# Designing a minibinder for a peptidase M41 domain-containing protein

An exposed strand edge offers backbone hydrogen bonds, but a partner has to shed water and line up precisely to use them. On this target, a peptidase M41 domain-containing protein, such an edge lies beside greasy helical surface and a cluster of acidic side chains. A binder must cope with all three at once.

The target sequence: MSGLNFRTERRTDWHFDVRSGMTTRNPMPELPPGVSVTGALDLPVDELRRALATHEAGHAVVLLHFGAPFERVYIRDDLGVAPDHAGSGGAVVLGTTWSTPLLDGLTMLAAGERAQDRWLRENGRWNAKRGWVTELAAIGDRRDIYEAVQDAFDEDVTFNTGDDPCRDLAALHNHTDALLNALWGQVGRIADALTRHGALTEAQAAEAAGFTTDGQKPKRWWGR

The starting binder, 63 residues long: MKLKTIDLNELFEVPEGESPEQAKAHISKLVSKAFENANEPQLLFFPSKDGRKRYFYIPEKKE

Predicted starting complex, target first:
Amino acid sequence: MSGLNFRTERRTDWHFDVRSGMTTRNPMPELPPGVSVTGALDLPVDELRRALATHEAGHAVVLLHFGAPFERVYIRDDLGVAPDHAGSGGAVVLGTTWSTPLLDGLTMLAAGERAQDRWLRENGRWNAKRGWVTELAAIGDRRDIYEAVQDAFDEDVTFNTGDDPCRDLAALHNHTDALLNALWGQVGRIADALTRHGALTEAQAAEAAGFTTDGQKPKRWWGR
Amino acid sequence: MKLKTIDLNELFEVPEGESPEQAKAHISKLVSKAFENANEPQLLFFPSKDGRKRYFYIPEKKE
């Protein structure tokens, strides 16, 4: 038996939240004034650090899985909770130009919030407020997804009204969750290393995840 | 097919040791190559120091 609200991530009651400008599957909480978005997760600092590390590990593991390069992944020393900051608690820094199929790129963009959401659920920290805050903290990634879908199809992204993960955010989240489920051990190992070190190069993230590079050659060659 | 217009200055930071013109030429060549090889729709990502993921949509090559 599970908490059905926690397990049923594919909700049919997606709605537009006018205050954030975000379409969300979670009710908007009452937030005190002056609280940063990441501060609104309302977690002890060590758990906040790990939740944010798991967010970035989601991005990193998907990049590693597709063989897409990145310079480094990090979490901010202040975890993004500074009073004047509504940004993320970390980032993946891209060091070169590369391309990937549309679905893979959308999956990478979605992977941060989906990994963080799962970590909260697995660690008994998920509630609807934290679910909403996780979505809001990923609004930059979401905007990138929405713009890519608009560019590709000249249509707005939809929410749980279709099965195409390149067109429907709920379908994309389900696709992303399936990939993260297959890679969850690697996510955890990268998140552990990020929590300890604050920053990892691509090579360090790959080593932490336990990816073997000898027998695997990603087909994403871009040059010249 | 028509290349979607982009402002390359907004998509990437100039690499150390390159002029803005050299960086634009390198990126333009990579964009052109991505268009020539796109057997399916692509996202072309660019480097940045601020951690923001910057990309350009590449439609599937037709004909």

Every structure and binding effect here is computed, and none is an experimental result. At the start, the binder's first strand pairs with target W98 and T100, while its second lies against the helix carrying target D144 and A148. Each step mutates the current lead and is compared with it.

## The first helix and the strands

Step 1. What comes of D to L at position 7 and P to K at position 15?

Prediction: The pair is predicted to boost binding and becomes the current lead. Neither position holds a contact with the target before or after. Binder F45 gains packing against target T100 and L109, while binder S48 loses a backbone hydrogen bond to target L94. Any benefit seems indirect and cannot be assigned to either mutation.

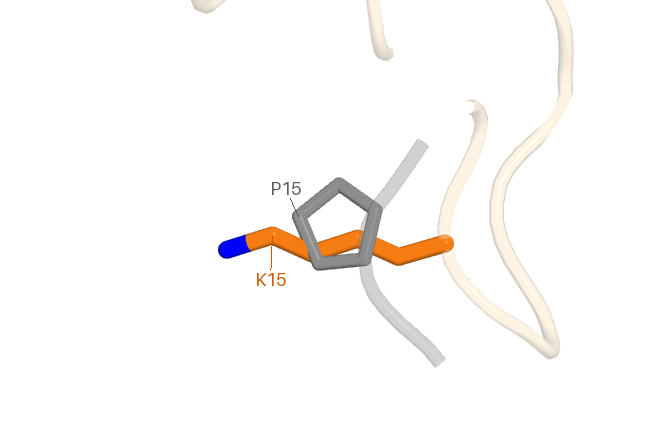
P to K at position 15, with the old side chain gray and the new one orange; target residues, blue in these close-ups, are too distant to appear. These views use one predicted model apiece and draw its polar contacts as dashes; the text counts only contacts that most of the models share.

Step 2. How about L to N at position 8, L to M at position 44 and Y to F at position 55?

Prediction: This design is predicted to bind better, so all three carry forward. Binder position 8 stays off the target, and M44 keeps target T97 and S99 but gives up W98. Without its hydroxyl, binder F55 loses hydrogen bonding to the backbone of target D144 and A148, yet still packs against both and adds L109. The mutations' separate contributions are unknown.

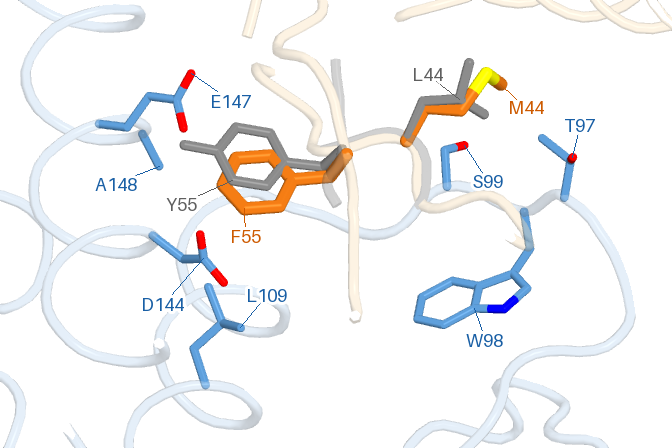
Y to F at position 55 and L to M at position 44, with target T97, W98, S99, L109, D144 and A148.

Step 3. What follows from I to N at position 6 and L to I at position 43?

Prediction: Together they are predicted to diminish binding, and the current lead stays. Position 6 has no lasting target contact in either form. Binder I43 keeps the backbone bond to target T100 and packing on L102, but loses G105 and A148. That makes it the likelier cause, though this step cannot separate the two.

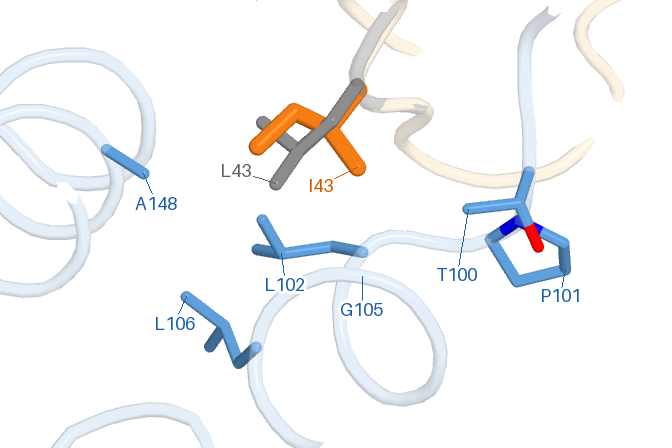
L to I at position 43, among target T100, L102, G105 and A148.

## The loop between the strands and its surroundings

Step 4. What does G to E at position 51 do?

Prediction: The variant is predicted to bind far worse and is dropped. The glycine only grazes target V92, whereas glutamate hydrogen-bonds to target Y74 and packs against Y74 and V93. Those added contacts do not explain the loss. The loop may need a backbone shape that glycine adopts more easily.

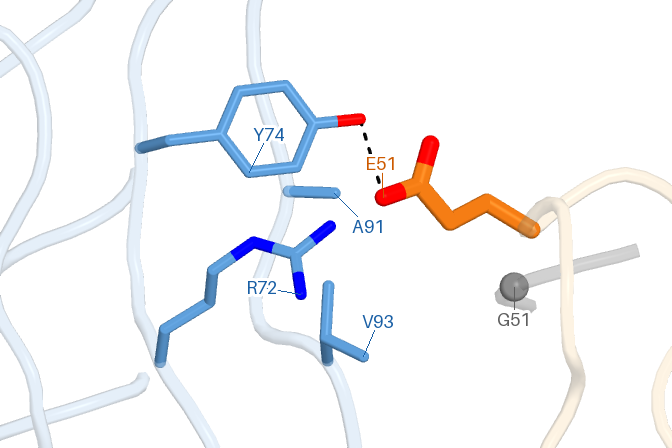
G to E at position 51, near target R72, Y74, A91 and V93.

Step 5. What about L to I at position 43 alone?

Prediction: It is predicted to diminish binding and is not kept. Binder position 43 again loses target G105 and A148. Isoleucine branches closer to the backbone than leucine does, which probably leaves it the wrong shape to reach both helices.

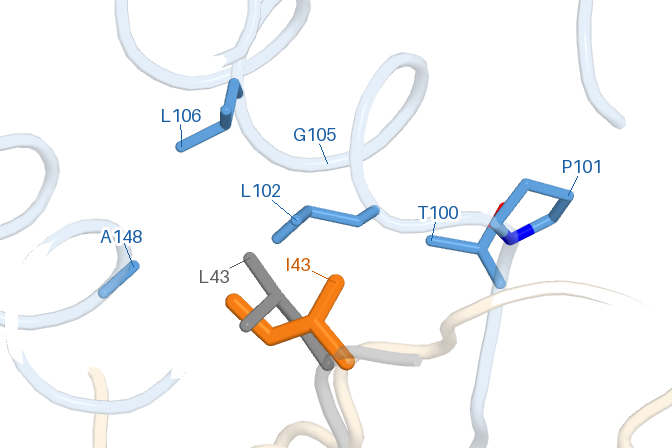
L to I at position 43, with target T100, L102, G105 and A148.

Step 6. And I to N at position 6 alone?

Prediction: Predicted binding is about the same, so the current lead stands. Neither side chain engages the target, which supports position 43 as the source of the loss in step 3.

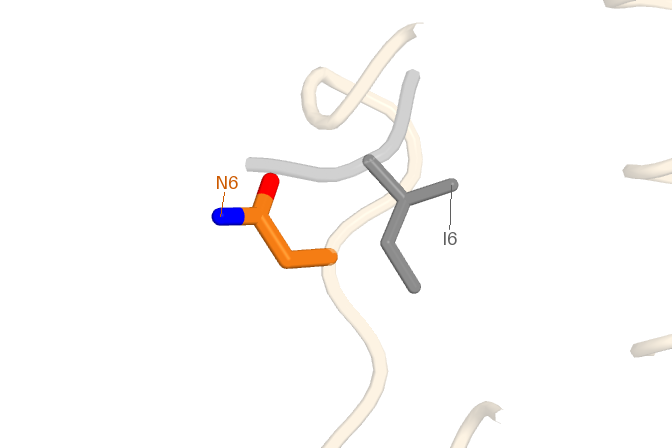
I to N at position 6, with the old binder overlaid on the new pose and no target residue near enough to draw.

Step 7. What happens with L to S at position 3, T to R at position 5 and P to E at position 47?

Prediction: The trio is predicted to diminish binding sharply and is set aside. Position 3 stays clear of the target, and binder R5 gains a salt bridge to target E147. Binder P47 packs along target L94 through T97, and glutamate replaces that fit with hydrogen bonds to the L94 and G95 backbone.

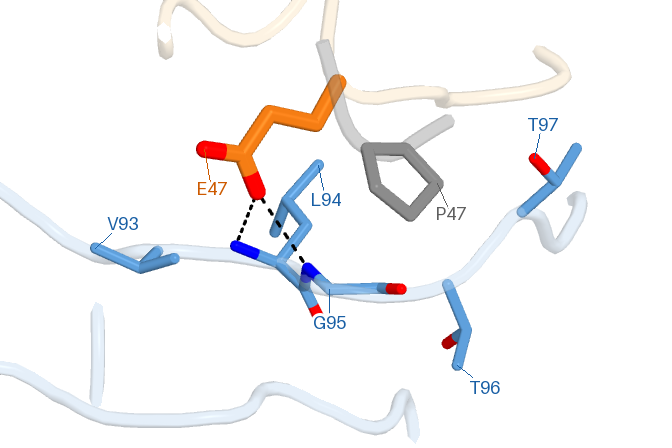
P to E at position 47, beside target V93 through T97.

Step 8. How does P to E at position 47 fare by itself?

Prediction: It is predicted to bind worse and is also discarded. The same trade of packing for hydrogen bonds appears, suggesting that proline's rigid, nonpolar ring suits this target loop better than a flexible acid. The drop is smaller than in step 7, so the other mutations probably contribute there.

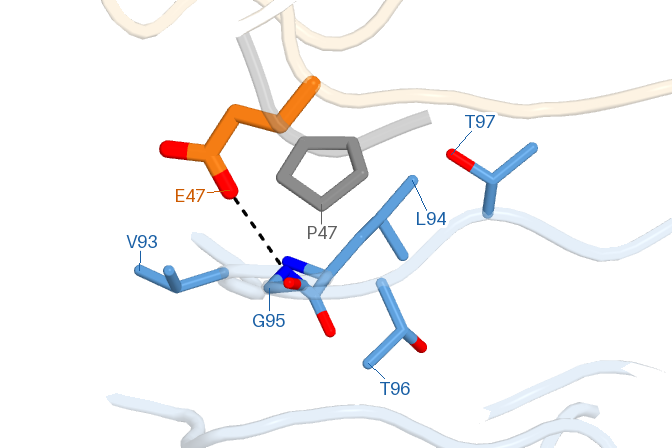
The lone P to E mutation at position 47, with target V93 through T97.

Step 9. What is the effect of K to R at position 4 and T to R at position 5?

Prediction: Binding is predicted to stay roughly level, and neither is kept. Position 4 makes no steady contact, while binder R5 again pairs with target E147. An exposed salt bridge may barely repay the cost of pulling its charges from water.

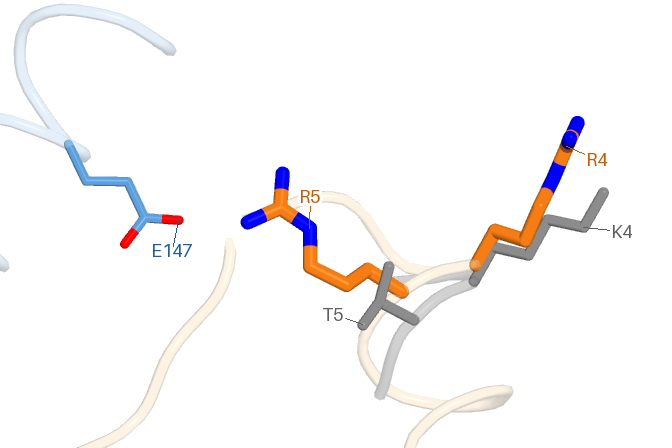
T to R at position 5 and K to R at position 4, with target E147.

## The second strand and the edges of the site

Step 10. What results from F to S at position 55?

Prediction: Serine is predicted to boost binding, giving a new current lead. The ring's packing on target L109, D144 and A148 shrinks to a light touch on A148. Meanwhile binder Q42, L43 and F45 gain target P101, L106 and T100, respectively. Removing bulk may let the first strand settle closer.

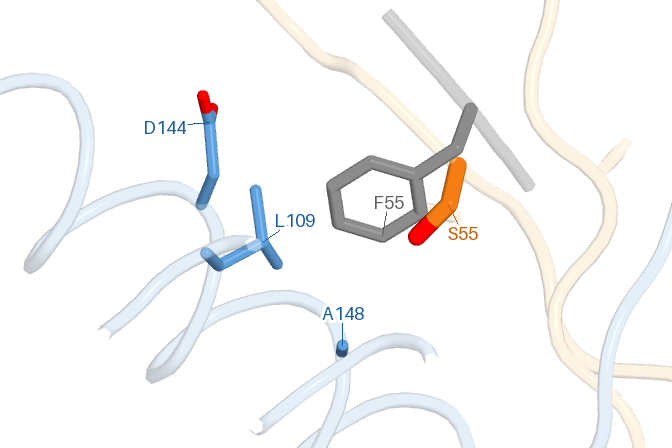
F to S at position 55, facing target L109, D144 and A148.

Step 11. How does the binder take A to D at position 34?

Prediction: It is predicted to bind much worse, and alanine stays. Alanine just brushes target S99, while aspartate finds no steady partner. The pose shifts, and binder M1 and K2 lose target D151 as binder L30 loses target T97. A charge may be hard to accommodate on this face of the second helix.

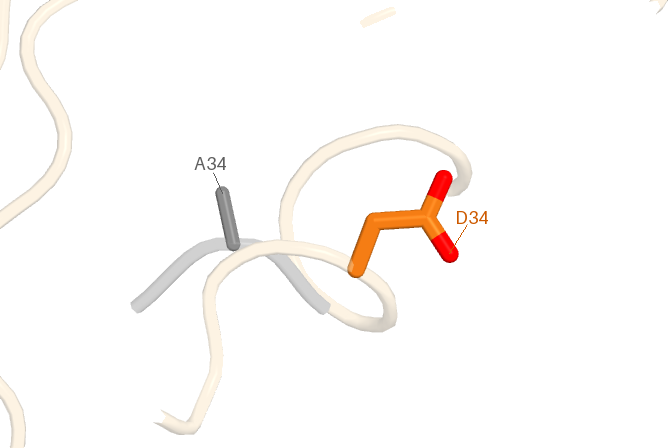
A to D at position 34, with the old binder overlaid on the new pose and no target residue in range.

Step 12. What about P to Y at position 41 with F to T at position 46?

Prediction: These are predicted to diminish binding greatly and are rejected. In the current lead, binder P41 packs and forms a backbone bond with target L102, and F46 rests on target T97. The variant has no reliable pose, so its contacts are unknown and neither mutation can be singled out.

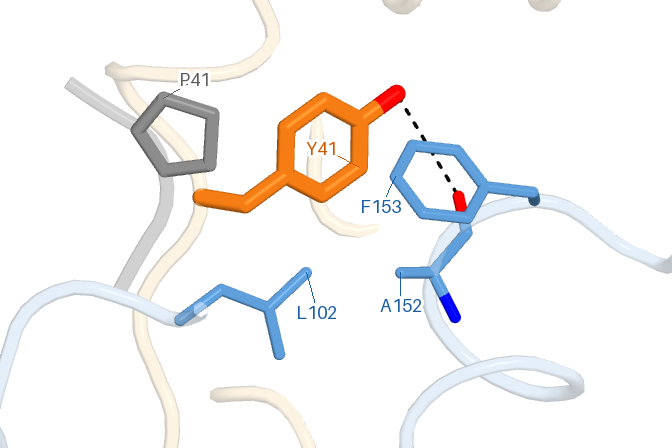
P to Y at position 41, near target L102, A152 and F153.

Step 13. What does E to R at position 13 bring?

Prediction: Little change in binding is predicted, so the current lead remains. Where glutamate has no steady contact, arginine forms a salt bridge with target E71 and a hydrogen bond to the target L94 backbone. As in step 9, a new peripheral charge pair yields no evident gain.

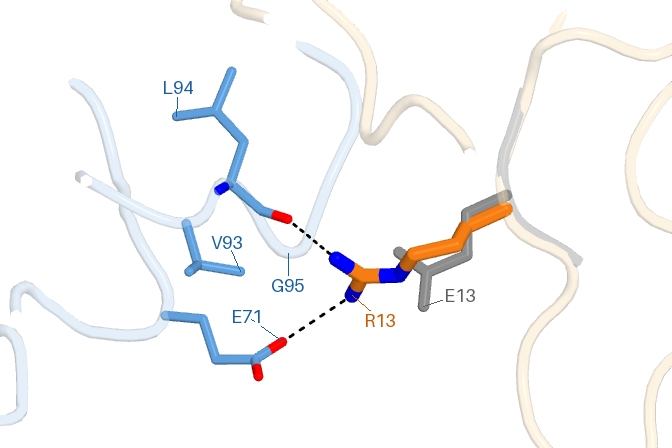
E to R at position 13, with target E71, V93, L94 and G95.

Step 14. What comes of I to L at position 27 and F to V at position 56?

Prediction: The result is predicted to bind better and becomes the current lead. Before and after, binder position 27 only skims target T97, and position 56 only skims target D151. The contacts do not explain the gain, which might arise from packing within the binder.

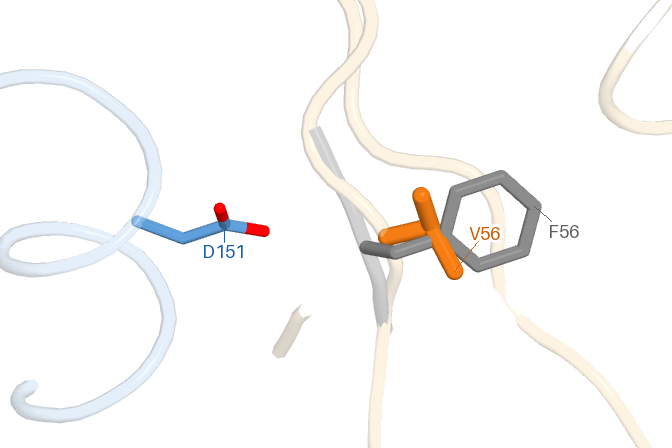
F to V at position 56, beside target D151.

## The first strand and the flanking loops

Step 15. How do P to V at position 41 and M to P at position 44 fare?

Prediction: The design is predicted to bind far worse and is dropped. No dependable pose emerges to show what becomes of binder P41's hold on target L102, or M44's on target T97 and S99. Proline lacks a backbone NH and could disrupt the strand, but both mutations are suspects.

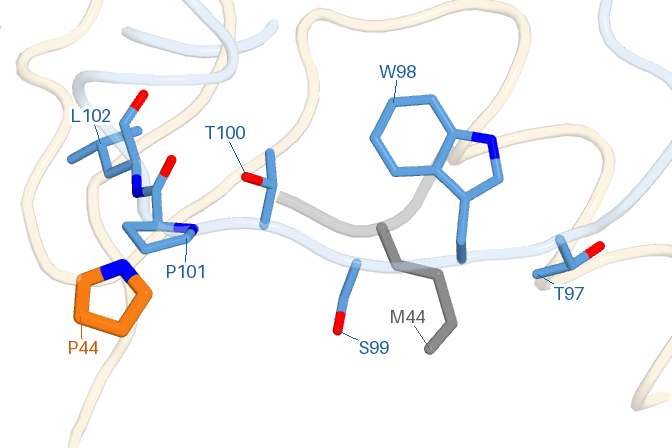
M to P at position 44, overlaid on the earlier pose beside target T97 through L102.

Step 16. What happens with E to M at position 40 and R to L at position 52?

Prediction: A large loss of binding is predicted, and neither carries forward. Binder E40 packs on target P101, and R52 forms salt bridges with target D144 and E147. Leucine cannot pair with those acids, a plausible cause, though the variant's pose is too uncertain to tell.

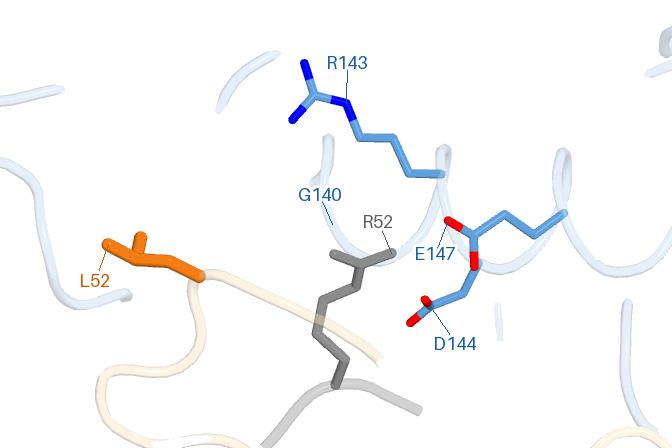
R to L at position 52, overlaid on the earlier pose with target G140, R143, D144 and E147.

Step 17. What about E to A at position 40 and S to N at position 55?

Prediction: This pair is predicted to diminish binding severely, leaving the current lead in place. Binder E40 contacts target P101 and S55 lightly touches target A148 and D151, but the variant cannot be placed with confidence. Sharing position 40 with step 16 makes the loss of glutamate suspect, without proving it responsible.

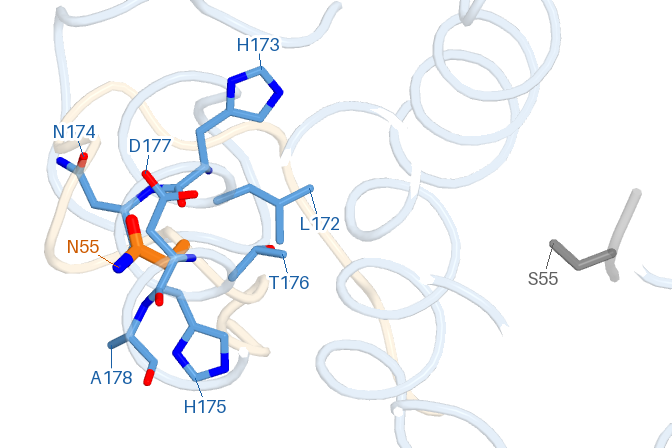
S to N at position 55, overlaid on the earlier pose, with target L172 through A178.

## What this surface asks of a binder

The best design comes from step 14 and is predicted to bind far better than the start, with a confidently modelled interface. It carries L7, N8, K15, L27, M44, S55 and V56.

Its sequence: MKLKTILNNELFEVKEGESPEQAKAHLSKLVSKAFENANEPQLMFFPSKDGRKRSVYIPEKKE

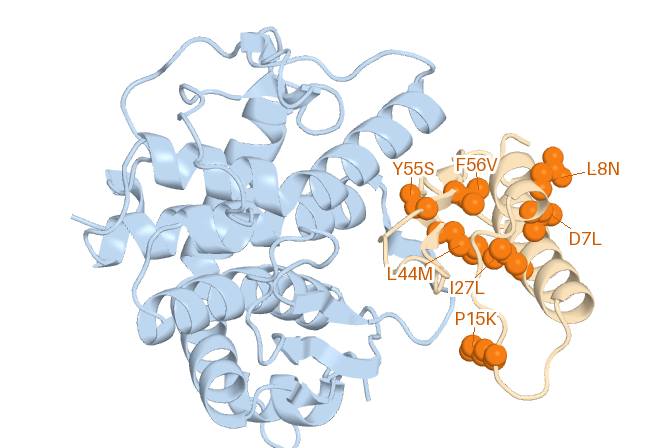
The final complex, with the target pale blue, the binder pale orange and side chains that differ from the start as orange spheres.

The predictions favor a binder whose P41, L43 and F45 make backbone bonds to target L102, T100 and W98. Nonpolar side chains fill in around them: leucine at 43 reaches target G105 and A148, F45 covers target M108 and L109, P47 fits the target loop at L94 to T96, and Y57 meets target L102 and A152. Positive side chains face the acids, with binder R52, K53 and R54 engaging target D141, D144 and E147, and binder K2 engaging target D151.

They also favor serine over phenylalanine at binder position 55, and keeping G51 and A34. They argue against isoleucine at 43 and acids at 34, 47 or 51. Changes at 40, 41, 46 and 52, or proline at 44, call for caution, although these are tested only in pairs. Extra salt bridges from binder positions 5 and 13 bring no predicted advantage.